Mutating a helical minibinder against a DUF7086 domain-containing protein

The target was a DUF7086 domain-containing protein from Mesangiospermae, possibly a single domain of it: MEAGGVEKPESHADVEDPICKLTLALGESSSLPCPFSIAPASPAPVQSFGRTRPAPAPKGRGKTSIIPPPFPWATPRRATVHTLSHLRAIGIAEIHGETQCKHCKVSRVIRYDLEAKFEEVAGFIMARKHLMHDRAPPSWMHPTFPHCEACGLPNCMQPIVAAKKRDINWLFMLLGQTLGCCNLRRLKYFCKHTENHRTGAKDRLLYLTYLTLCKQLHPSLPF

The starting design was a 64-residue minibinder: QLEKLIKELEIYILFYRLTKKRLKKYKEKNGSGNTARAQEYKETIQGFKEQIIKLKKKIKKELA

A model of the two together, with the target as the first chain:
């Protein structure tokens, strides 16, 4: 409407939007920390008091419940990544994964800033969860990809999804919002090993995969 | 219960600010707010506004 070209948008960077006021009848001081430093997960290694011994391990995951972690950010449990707090403590701030151009087949390693990319995904969910009705939105079902520097074509550097399900780089695809490249069988594997239901169409299982990975990284998020 | 709501509100406000910054940087780099990516940022910002309003109402109700 107002094509506006007259006003620079950033001249009021220091003037806050009234919606950001924290003035609630309590008179609190308004300090706004980084979202991932205000409540790093309360780690509390959970110890159930009042029990004599740990519950037996579930038999269904018996002899193969522990696997070699396929990546430094993966745990020894299938389909499980470390929390952001843990990754920060061991010095992991960048997540990488292999991609391949769907046209010219060149491969490239892409690197994501862990906290910045996670903020984008977590923010997307926080803003929209009440509208998703437990289904992945179209942007998750049909992901977009980076351009290929070799052939110059857009939307073509797809993540390489490991043939073995236990080797899938789940965190990389979360941060790139490319989990939709996993077929239904791979999403069912994820849901099985993270105690989610495995029934339903791809959009429901993809939704569960996104939310569950985000909760693994940051259990205290409001979703 | 009130403390949890206030903490949640603070998180939503912080993400709202971060996302507005990202949209601004995106527009400066890409020249236009008419791409699918820019529209996604705008929808996210609107979603945060709605949640912040809801949380403020809940907090006011708890203080009554």
């Amino acid at each position: 409407m107002e094509a506006g070209g007259v006003e620079k948008p950033e001249s009021h960077a220091d003037v806050e939007d009234p919606i950001c006021k924290l003035t609630l009848a309590l008179g609190e001081s308004s300090s706004l920390p980084c979202p991932f430093s205000i409540a790093p997960a309360s780690p509390a290694p959970v110890q159930s008091f009042g029990r004599t011994r740990p519950a037996p391990a579930p038999k269904g995951r018996g002899k193969t419940s522990i696997i070699p972690p396929p990546f430094p950010w993966a745990t020894p449990r299938r389909a499980t990544v470390h929390t952001l707090s843990h990754l920060r403590a061991i010095g992991i701030a960048e997540i990488h994964g292999e991609t391949q151009c769907k046209h010219c087949k060149v491969s490239r390693v892409i690197r994501y800033d862990l906290e910045a990319k996670f903020e984008e995904v977590a923010g997307f969910i926080m803003a929209r969860k009440h509208l998703m009705h437990d289904r992945a939105p179209p942007s998750w079902m049909h992901p977009t990809f980076p351009h290929c520097e070799a052939c110059g074509l857009p939307n073509c550097m797809q993540p390489i999804v490991a043939a073995k399900k236990r080797d899938i780089n789940w965190l990389f695809m979360l941060l790139g919002q490319t989990l939709g490249c996993c077929n239904l069988r791979r999403l069912k594997y994820f849901c099985k090993h993270t105690e989610n239901h495995r029934t339903g169409a791809k959009d429901r299982l993809l939704y569960l995969t996104y939310l569950t990975l985000c909760k693994q990284l940051h259990p205290s998020l409001p979703f | 219960q009130l403390e949890k709501l206030i903490k949640e509100l603070e998180i939503y406000i912080l993400f709202y600010r971060l996302t507005k910054k990202r949209l601004k940087k995106y527009k400066e780099k890409n020249g236009s707010g008419n791409t699918a990516r820019a529209q996604e940022y705008k929808e996210t910002i609107q979603g945060f506004k709605e949640q912040i309003i809801k949380l403020k109402k809940k907090i006011k109700k708890e203080l009554a």

All structures and binding effects described here came from computation, not from experiment.

The first trial changed binder Glu8 to Arg, in the first helix, where the glutamate rested against target Pro222. The mutation was predicted to destabilize the complex severely. No reliable pose emerged, so the contacts could not explain why reversing this charge cost so much, and the starting design remained the current lead.

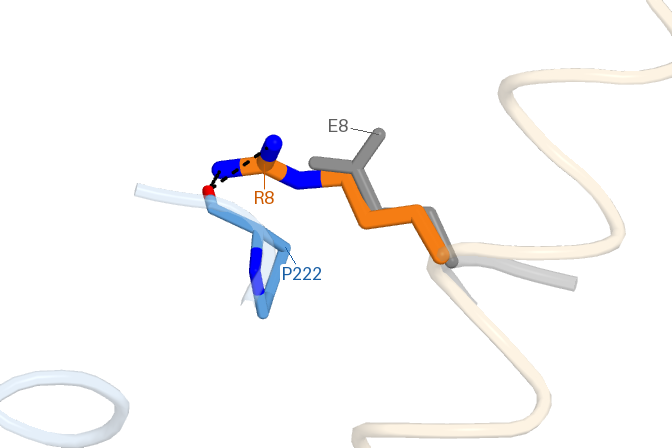
Binder Glu8 to Arg beside target Pro222, with the old side chain in gray, the new one in orange and the target in blue. Only one of the repeated predictions is pictured each time, with dashes for its possible hydrogen bonds; the discussion ignores those that don't recur across predictions.

The next trial combined Glu8 to Ile with Arg17 to Asp. Glu8 lay on target Pro222, while Arg17, further along the helix, formed a salt bridge with target Glu16 and touched its Cys20 and Leu32. Computed binding went down sharply. Neither new side chain held a contact, and the binder shifted. An aspartate near target Glu16 may have been repelled, but the loss of binder Glu8 could equally have been responsible.

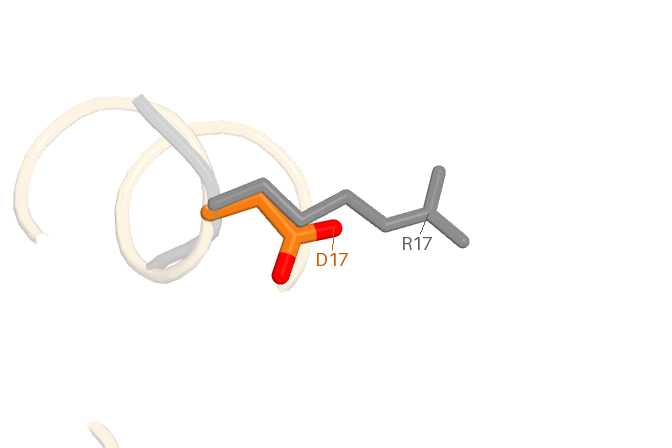
Binder Arg17 to Asp, with the old binder overlaid on the new pose and no target residue near enough to draw.

Leu18 to Ile altered a first-helix residue that leaned on target Pro35. This design ranked higher and became the current lead. The isoleucine packed against target Glu119 instead, and binder Phe15 let go of target Pro35 and Phe36. Branching closer to the backbone may have suited the target helix carrying Glu119 better than the loop carrying Pro35.

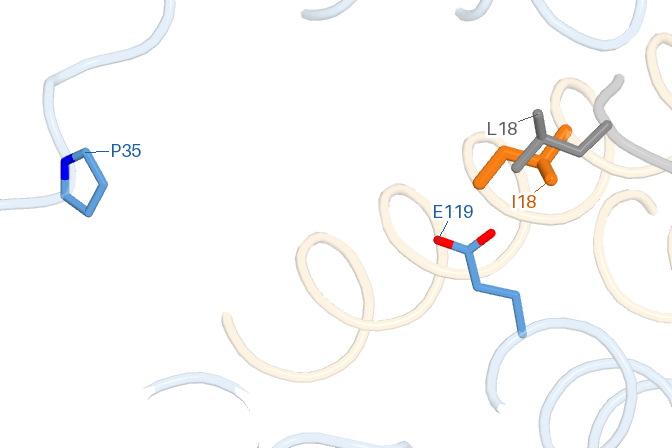
Binder Leu18 to Ile, with target Pro35 and Glu119.

In the second helix, Thr44 to Glu was paired with Lys49 to Ile. The threonine touched target Ala127 and hydrogen-bonded to target Arg128, and the lysine lay against target Ile19. The pair was predicted to be strongly deleterious. Glu44 made a salt bridge with target Arg128, but Ile49 found no partner, and in the shifted pose binder Ile13 and Tyr16 came off target Cys20. The longer glutamate may have displaced the binder, although the two mutations could not be judged separately.

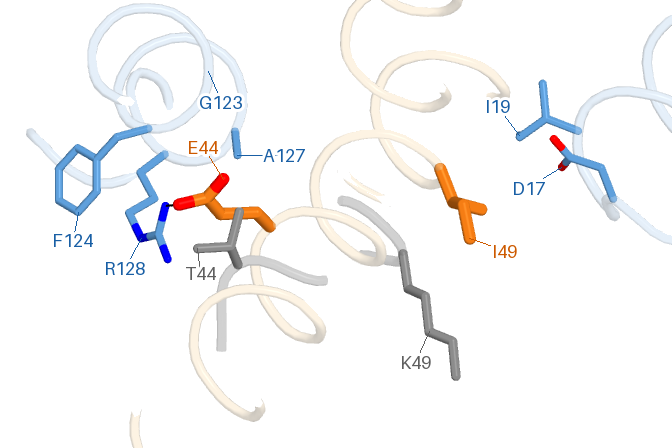
Binder Thr44 to Glu and Lys49 to Ile, with target residues including Ile19, Ala127 and Arg128.

Thr44 to Asp then replaced the same threonine, beside target Ala127 and Arg128, on its own. It ranked far lower than the current lead. The aspartate kept the alanine contact and formed a salt bridge with the arginine, while binder Tyr12 lost target Pro222. Both acids had now gained that bridge in much poorer designs, suggesting that this site preferred a small neutral group to a charge that is costly to strip of water.

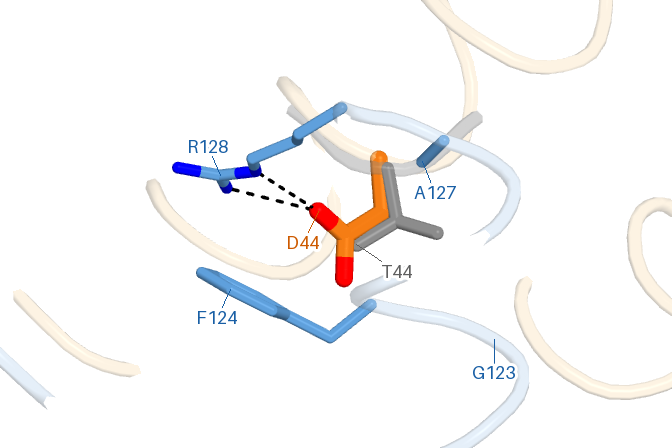
Binder Thr44 to Asp, with target Gly123, Phe124, Ala127 and Arg128.

Glu40 to Met came next, a turn earlier in the second helix. The glutamate sat against target Phe124, and its backbone hydrogen-bonded to target Arg128. Computed binding fell steeply, and the binder could no longer be placed with confidence. Methionine could in principle have preserved both interactions, so the contacts left this result unexplained.

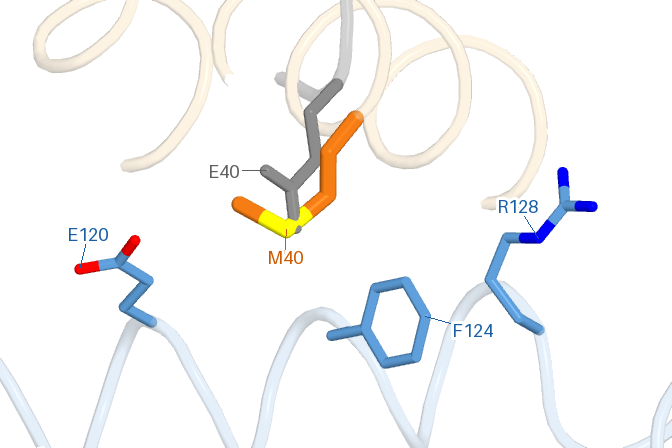
Binder Glu40 to Met, with target Glu120, Phe124 and Arg128.

Arg22 to Ile and Phe48 to Trp changed both helices at once. Arg22 touched target Ala116, hydrogen-bonded to its backbone and formed a salt bridge with target Glu119; Phe48 covered target Gly123, Met126 and Ala127. Together the mutations were predicted to destabilize the complex greatly, and they gave no dependable pose. Isoleucine could not supply the arginine's polar bonds, and tryptophan may have been too bulky against the target helix. Either might have accounted for the drop.

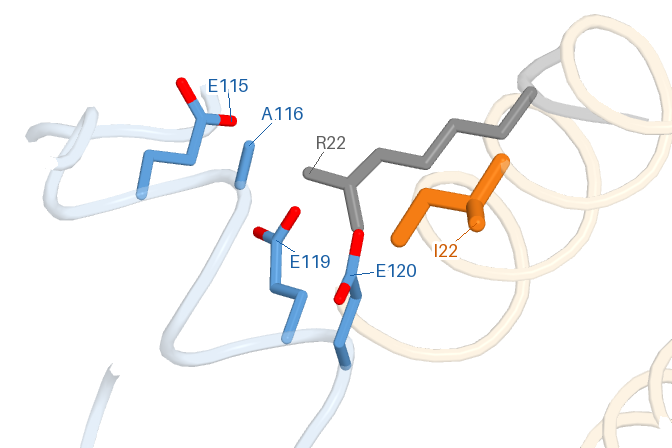
Binder Arg22 to Ile, with target Glu115, Ala116, Glu119 and Glu120.

Arg22 to Lys revisited the first-helix arginine that held target Ala116 and Glu119. The mutation was predicted to be beneficial, and it joined Ile18 in the current lead. Lysine kept the backbone hydrogen bond and formed salt bridges with both Glu119 and Glu120 of the target. Binder Tyr41 gained a hydrogen bond to that same Glu120, although binder Gln51 lost its bond to target His130. The compact amine probably fitted this acidic patch better than the broad guanidinium group had.

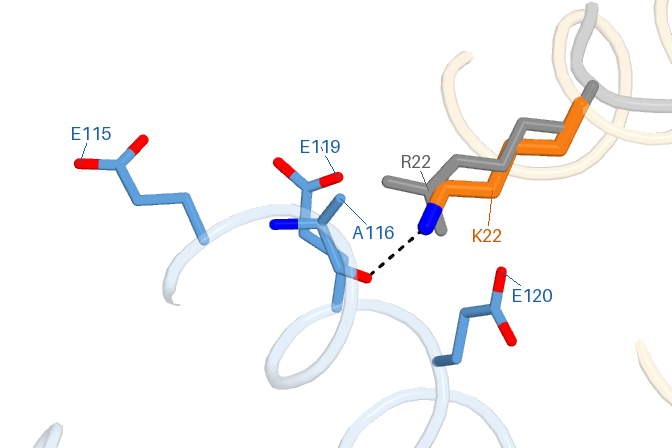
Binder Arg22 to Lys, with target Glu115, Ala116, Glu119 and Glu120.

Phe15 to Trp was tried with Lys21 to Phe, both in the first helix. Phe15 nestled among target Glu119, Ala122, Gly123 and Met126, whereas Lys21 had no lasting contact. The design ranked much lower. Tryptophan kept those neighbors and reached target Pro35 and Phe36, while Phe21 stayed unengaged. However, the binder moved, pulling its Ile18 off target Glu119 and breaking the hydrogen bond from its Lys22 to target Ala116. The larger ring plausibly acted as a wedge, though it was never tested alone.

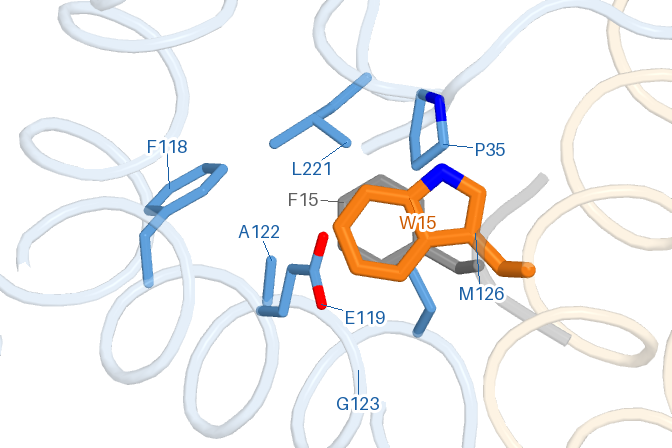
Binder Phe15 to Trp, with target residues including Pro35, Glu119, Ala122, Gly123 and Met126.

Another first-helix pair was Ile11 to Trp and Tyr16 to His. Ile11 touched target Met126, and Tyr16 hydrogen-bonded to target Asp17 while lying against target Ile19 and Cys20. Computed binding hardly moved, and the current lead stood. In a shifted pose, Trp11 spread over target Pro18, His218, Ser220, Leu221 and Pro222 and bonded to the serine's backbone. His16 made no stable contact, and binder Lys20 lost its salt bridge to target Asp17. Gains and losses may have cancelled.

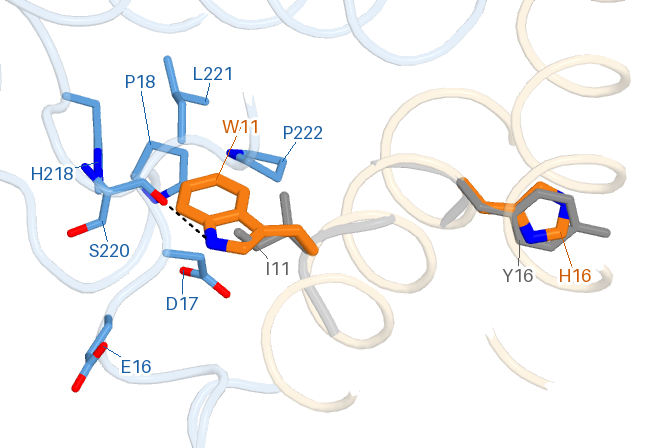
Binder Ile11 to Trp and Tyr16 to His, with the old binder overlaid on the new pose, near target residues including Asp17, Pro18, Ser220 and Pro222.

Lys60 to Ala shortened a residue late in the second helix that only grazed target Ala25. It was predicted to be neutral and was not kept. The alanine did not engage the target, but there had apparently been little to lose.

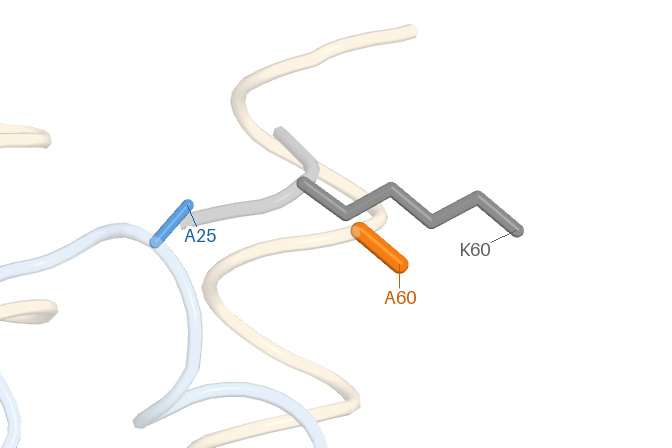
Binder Lys60 to Ala, with target Ala25.

Lys24 to Arg exchanged basic residues at a first-helix position without a persistent target contact. The design ranked about level with the current lead, which stayed in place. Arginine found no steady partner either, which probably explained the indifference.

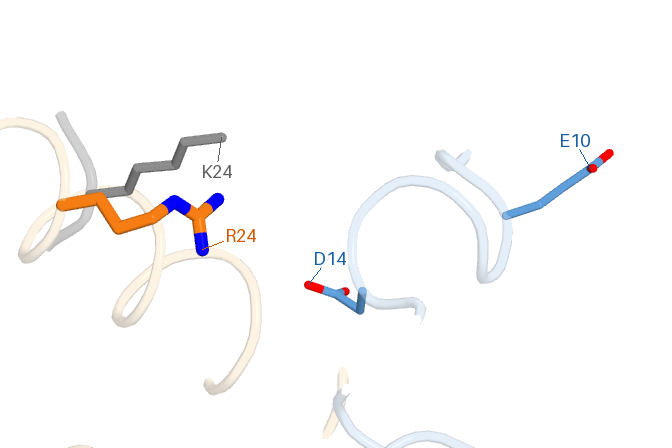
Binder Lys24 to Arg, with target Glu10 and Asp14.

Arg17 to Asn replaced a side chain that, in the current lead, packed only against target Cys20. Computed binding was essentially unchanged, and the arginine was retained. Asparagine lost the contact, the pose shifted, and binder Lys56 gave up its hydrogen bond to the backbone of target Ile19. Arg17 thus looked dispensable by this stage, hinting that the second trial had suffered from the added negative charge or from losing binder Glu8.

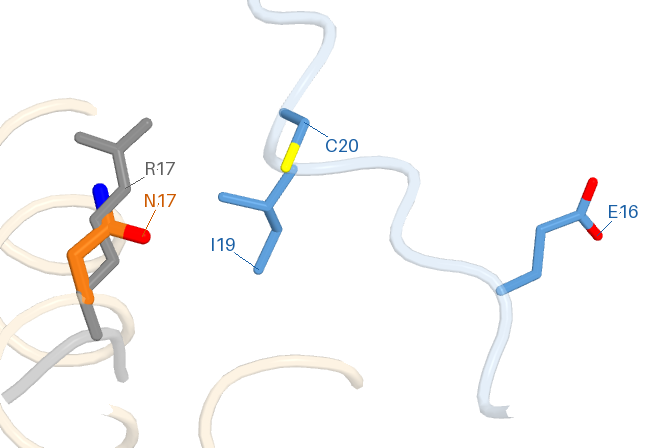
Binder Arg17 to Asn, with target Glu16, Ile19 and Cys20.

Leu14 to Glu put a charge on the first helix where leucine brushed target Ile38, Ala39 and Pro40. The predicted effect was neutral, so the mutation was dropped. Glutamate only skimmed target Pro35, and binder Ile11 picked up target Ser220. The position was probably exposed enough to accept either kind of side chain.

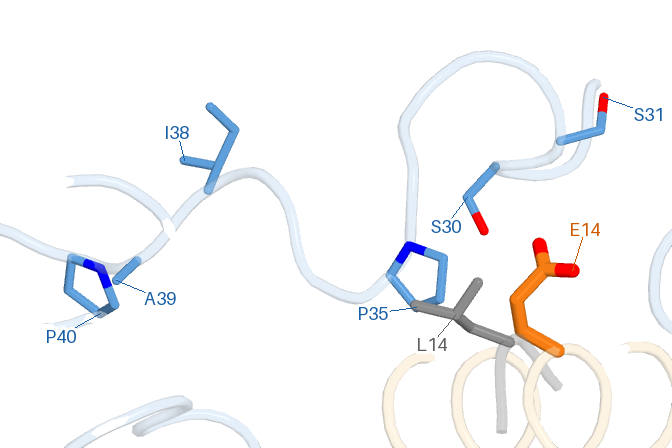
Binder Leu14 to Glu, with target residues including Pro35, Ile38, Ala39 and Pro40.

Leu63 to Phe enlarged a residue at the end of the second helix that lightly touched target Ala25. It ranked about the same and was not carried forward. The ring did settle onto target Ala25 and Leu26, but extra packing so far out on the rim seemed to count for little.

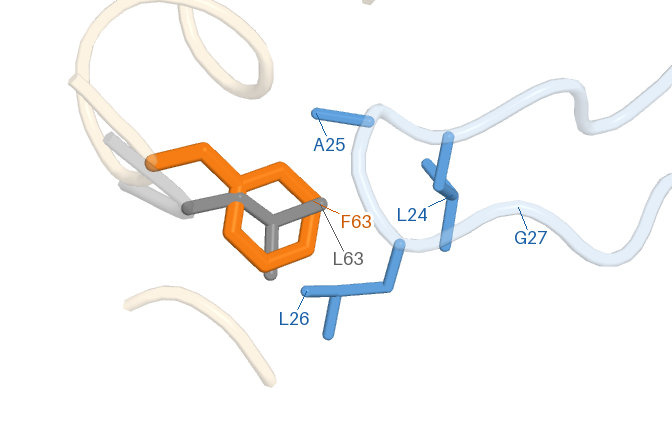
Binder Leu63 to Phe, with target Leu24, Ala25, Leu26 and Gly27.

Arg37 to Asn removed a second-helix charge that paired with target Glu120 but also sat near target Lys117. Computed binding held steady, leaving the current lead as it was. Asparagine made no lasting contact, so an attraction and a repulsion vanished together and may have offset each other.

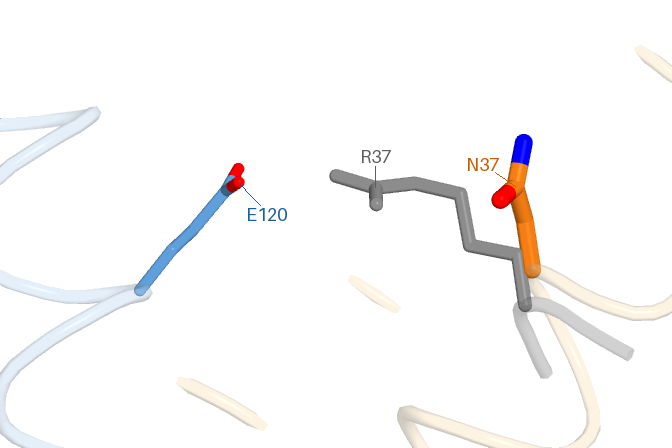
Binder Arg37 to Asn, with target Glu120.

Arg37 to Lys was then combined with Phe48 to Leu. The arginine lay by target Lys117 and Glu120, and the phenylalanine covered target Gly123, Met126 and Ala127. The pair was predicted to stabilize the complex, and both mutations entered the current lead. Lys37 kept the same charged neighbors. Leu48 held target Met126 and Ala127, while binder Thr44 took over the contact with target Gly123. Binder Tyr12 lost its hydrogen bond to the backbone of target Met126, and binder Lys22 its salt bridge to target Glu120. The smaller leucine may have let the helix seat more comfortably, but neither mutation was tested alone.

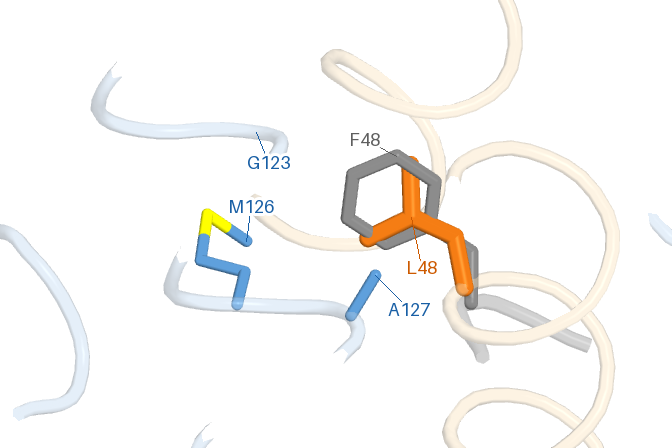
Binder Phe48 to Leu, with target Gly123, Met126 and Ala127.

That design was the best overall. Carrying Leu18 to Ile, Arg22 to Lys, Arg37 to Lys and Phe48 to Leu, it ranked far higher than the start and had a confidently predicted interface.

Its sequence was: QLEKLIKELEIYILFYRITKKKLKKYKEKNGSGNTAKAQEYKETIQGLKEQIIKLKKKIKKELA

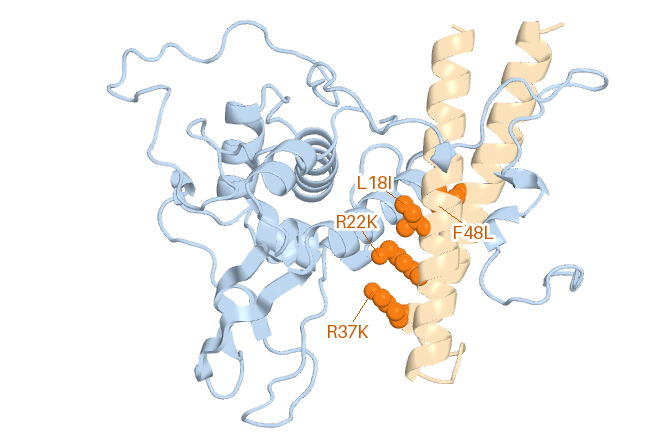
The whole final complex, with the target in pale blue, the binder in pale orange and the side chains that differ from the start as orange spheres.

Taken together, the predictions favored a binder that laid moderately sized hydrophobic side chains along the target helix from Ala116 to His130: Phe15, Ile18 and Leu48, with a small neutral Thr44 beside them. At the target's acidic Glu119 and Glu120, they preferred lysine to arginine at binder position 22, with Tyr41 and Lys37 alongside, although the charge at 37 appeared optional. Binder Glu40 and Glu43 met target Arg128, and binder Glu8, Ile11 and Tyr12 gathered around target Pro222. On a second patch, binder Tyr16 and Lys20 made polar bonds to target Asp17, while binder Lys49, Ile52 and Ile53 surrounded target Ile19.

The predictions disfavored an acid at binder position 44, arginine in place of Glu8 and methionine in place of Glu40. Tryptophan at 15 or 48 and isoleucine at 8, 22 or 49 also appeared in much poorer designs, as did Asp17 and Phe21, though each only within a pair. Changes at binder positions 14, 24, 60 and 63, on the rim, made little difference. Computed binding rose through conservative changes of shape within the existing interface, and a new salt bridge or a larger contact surface was no guarantee of a gain.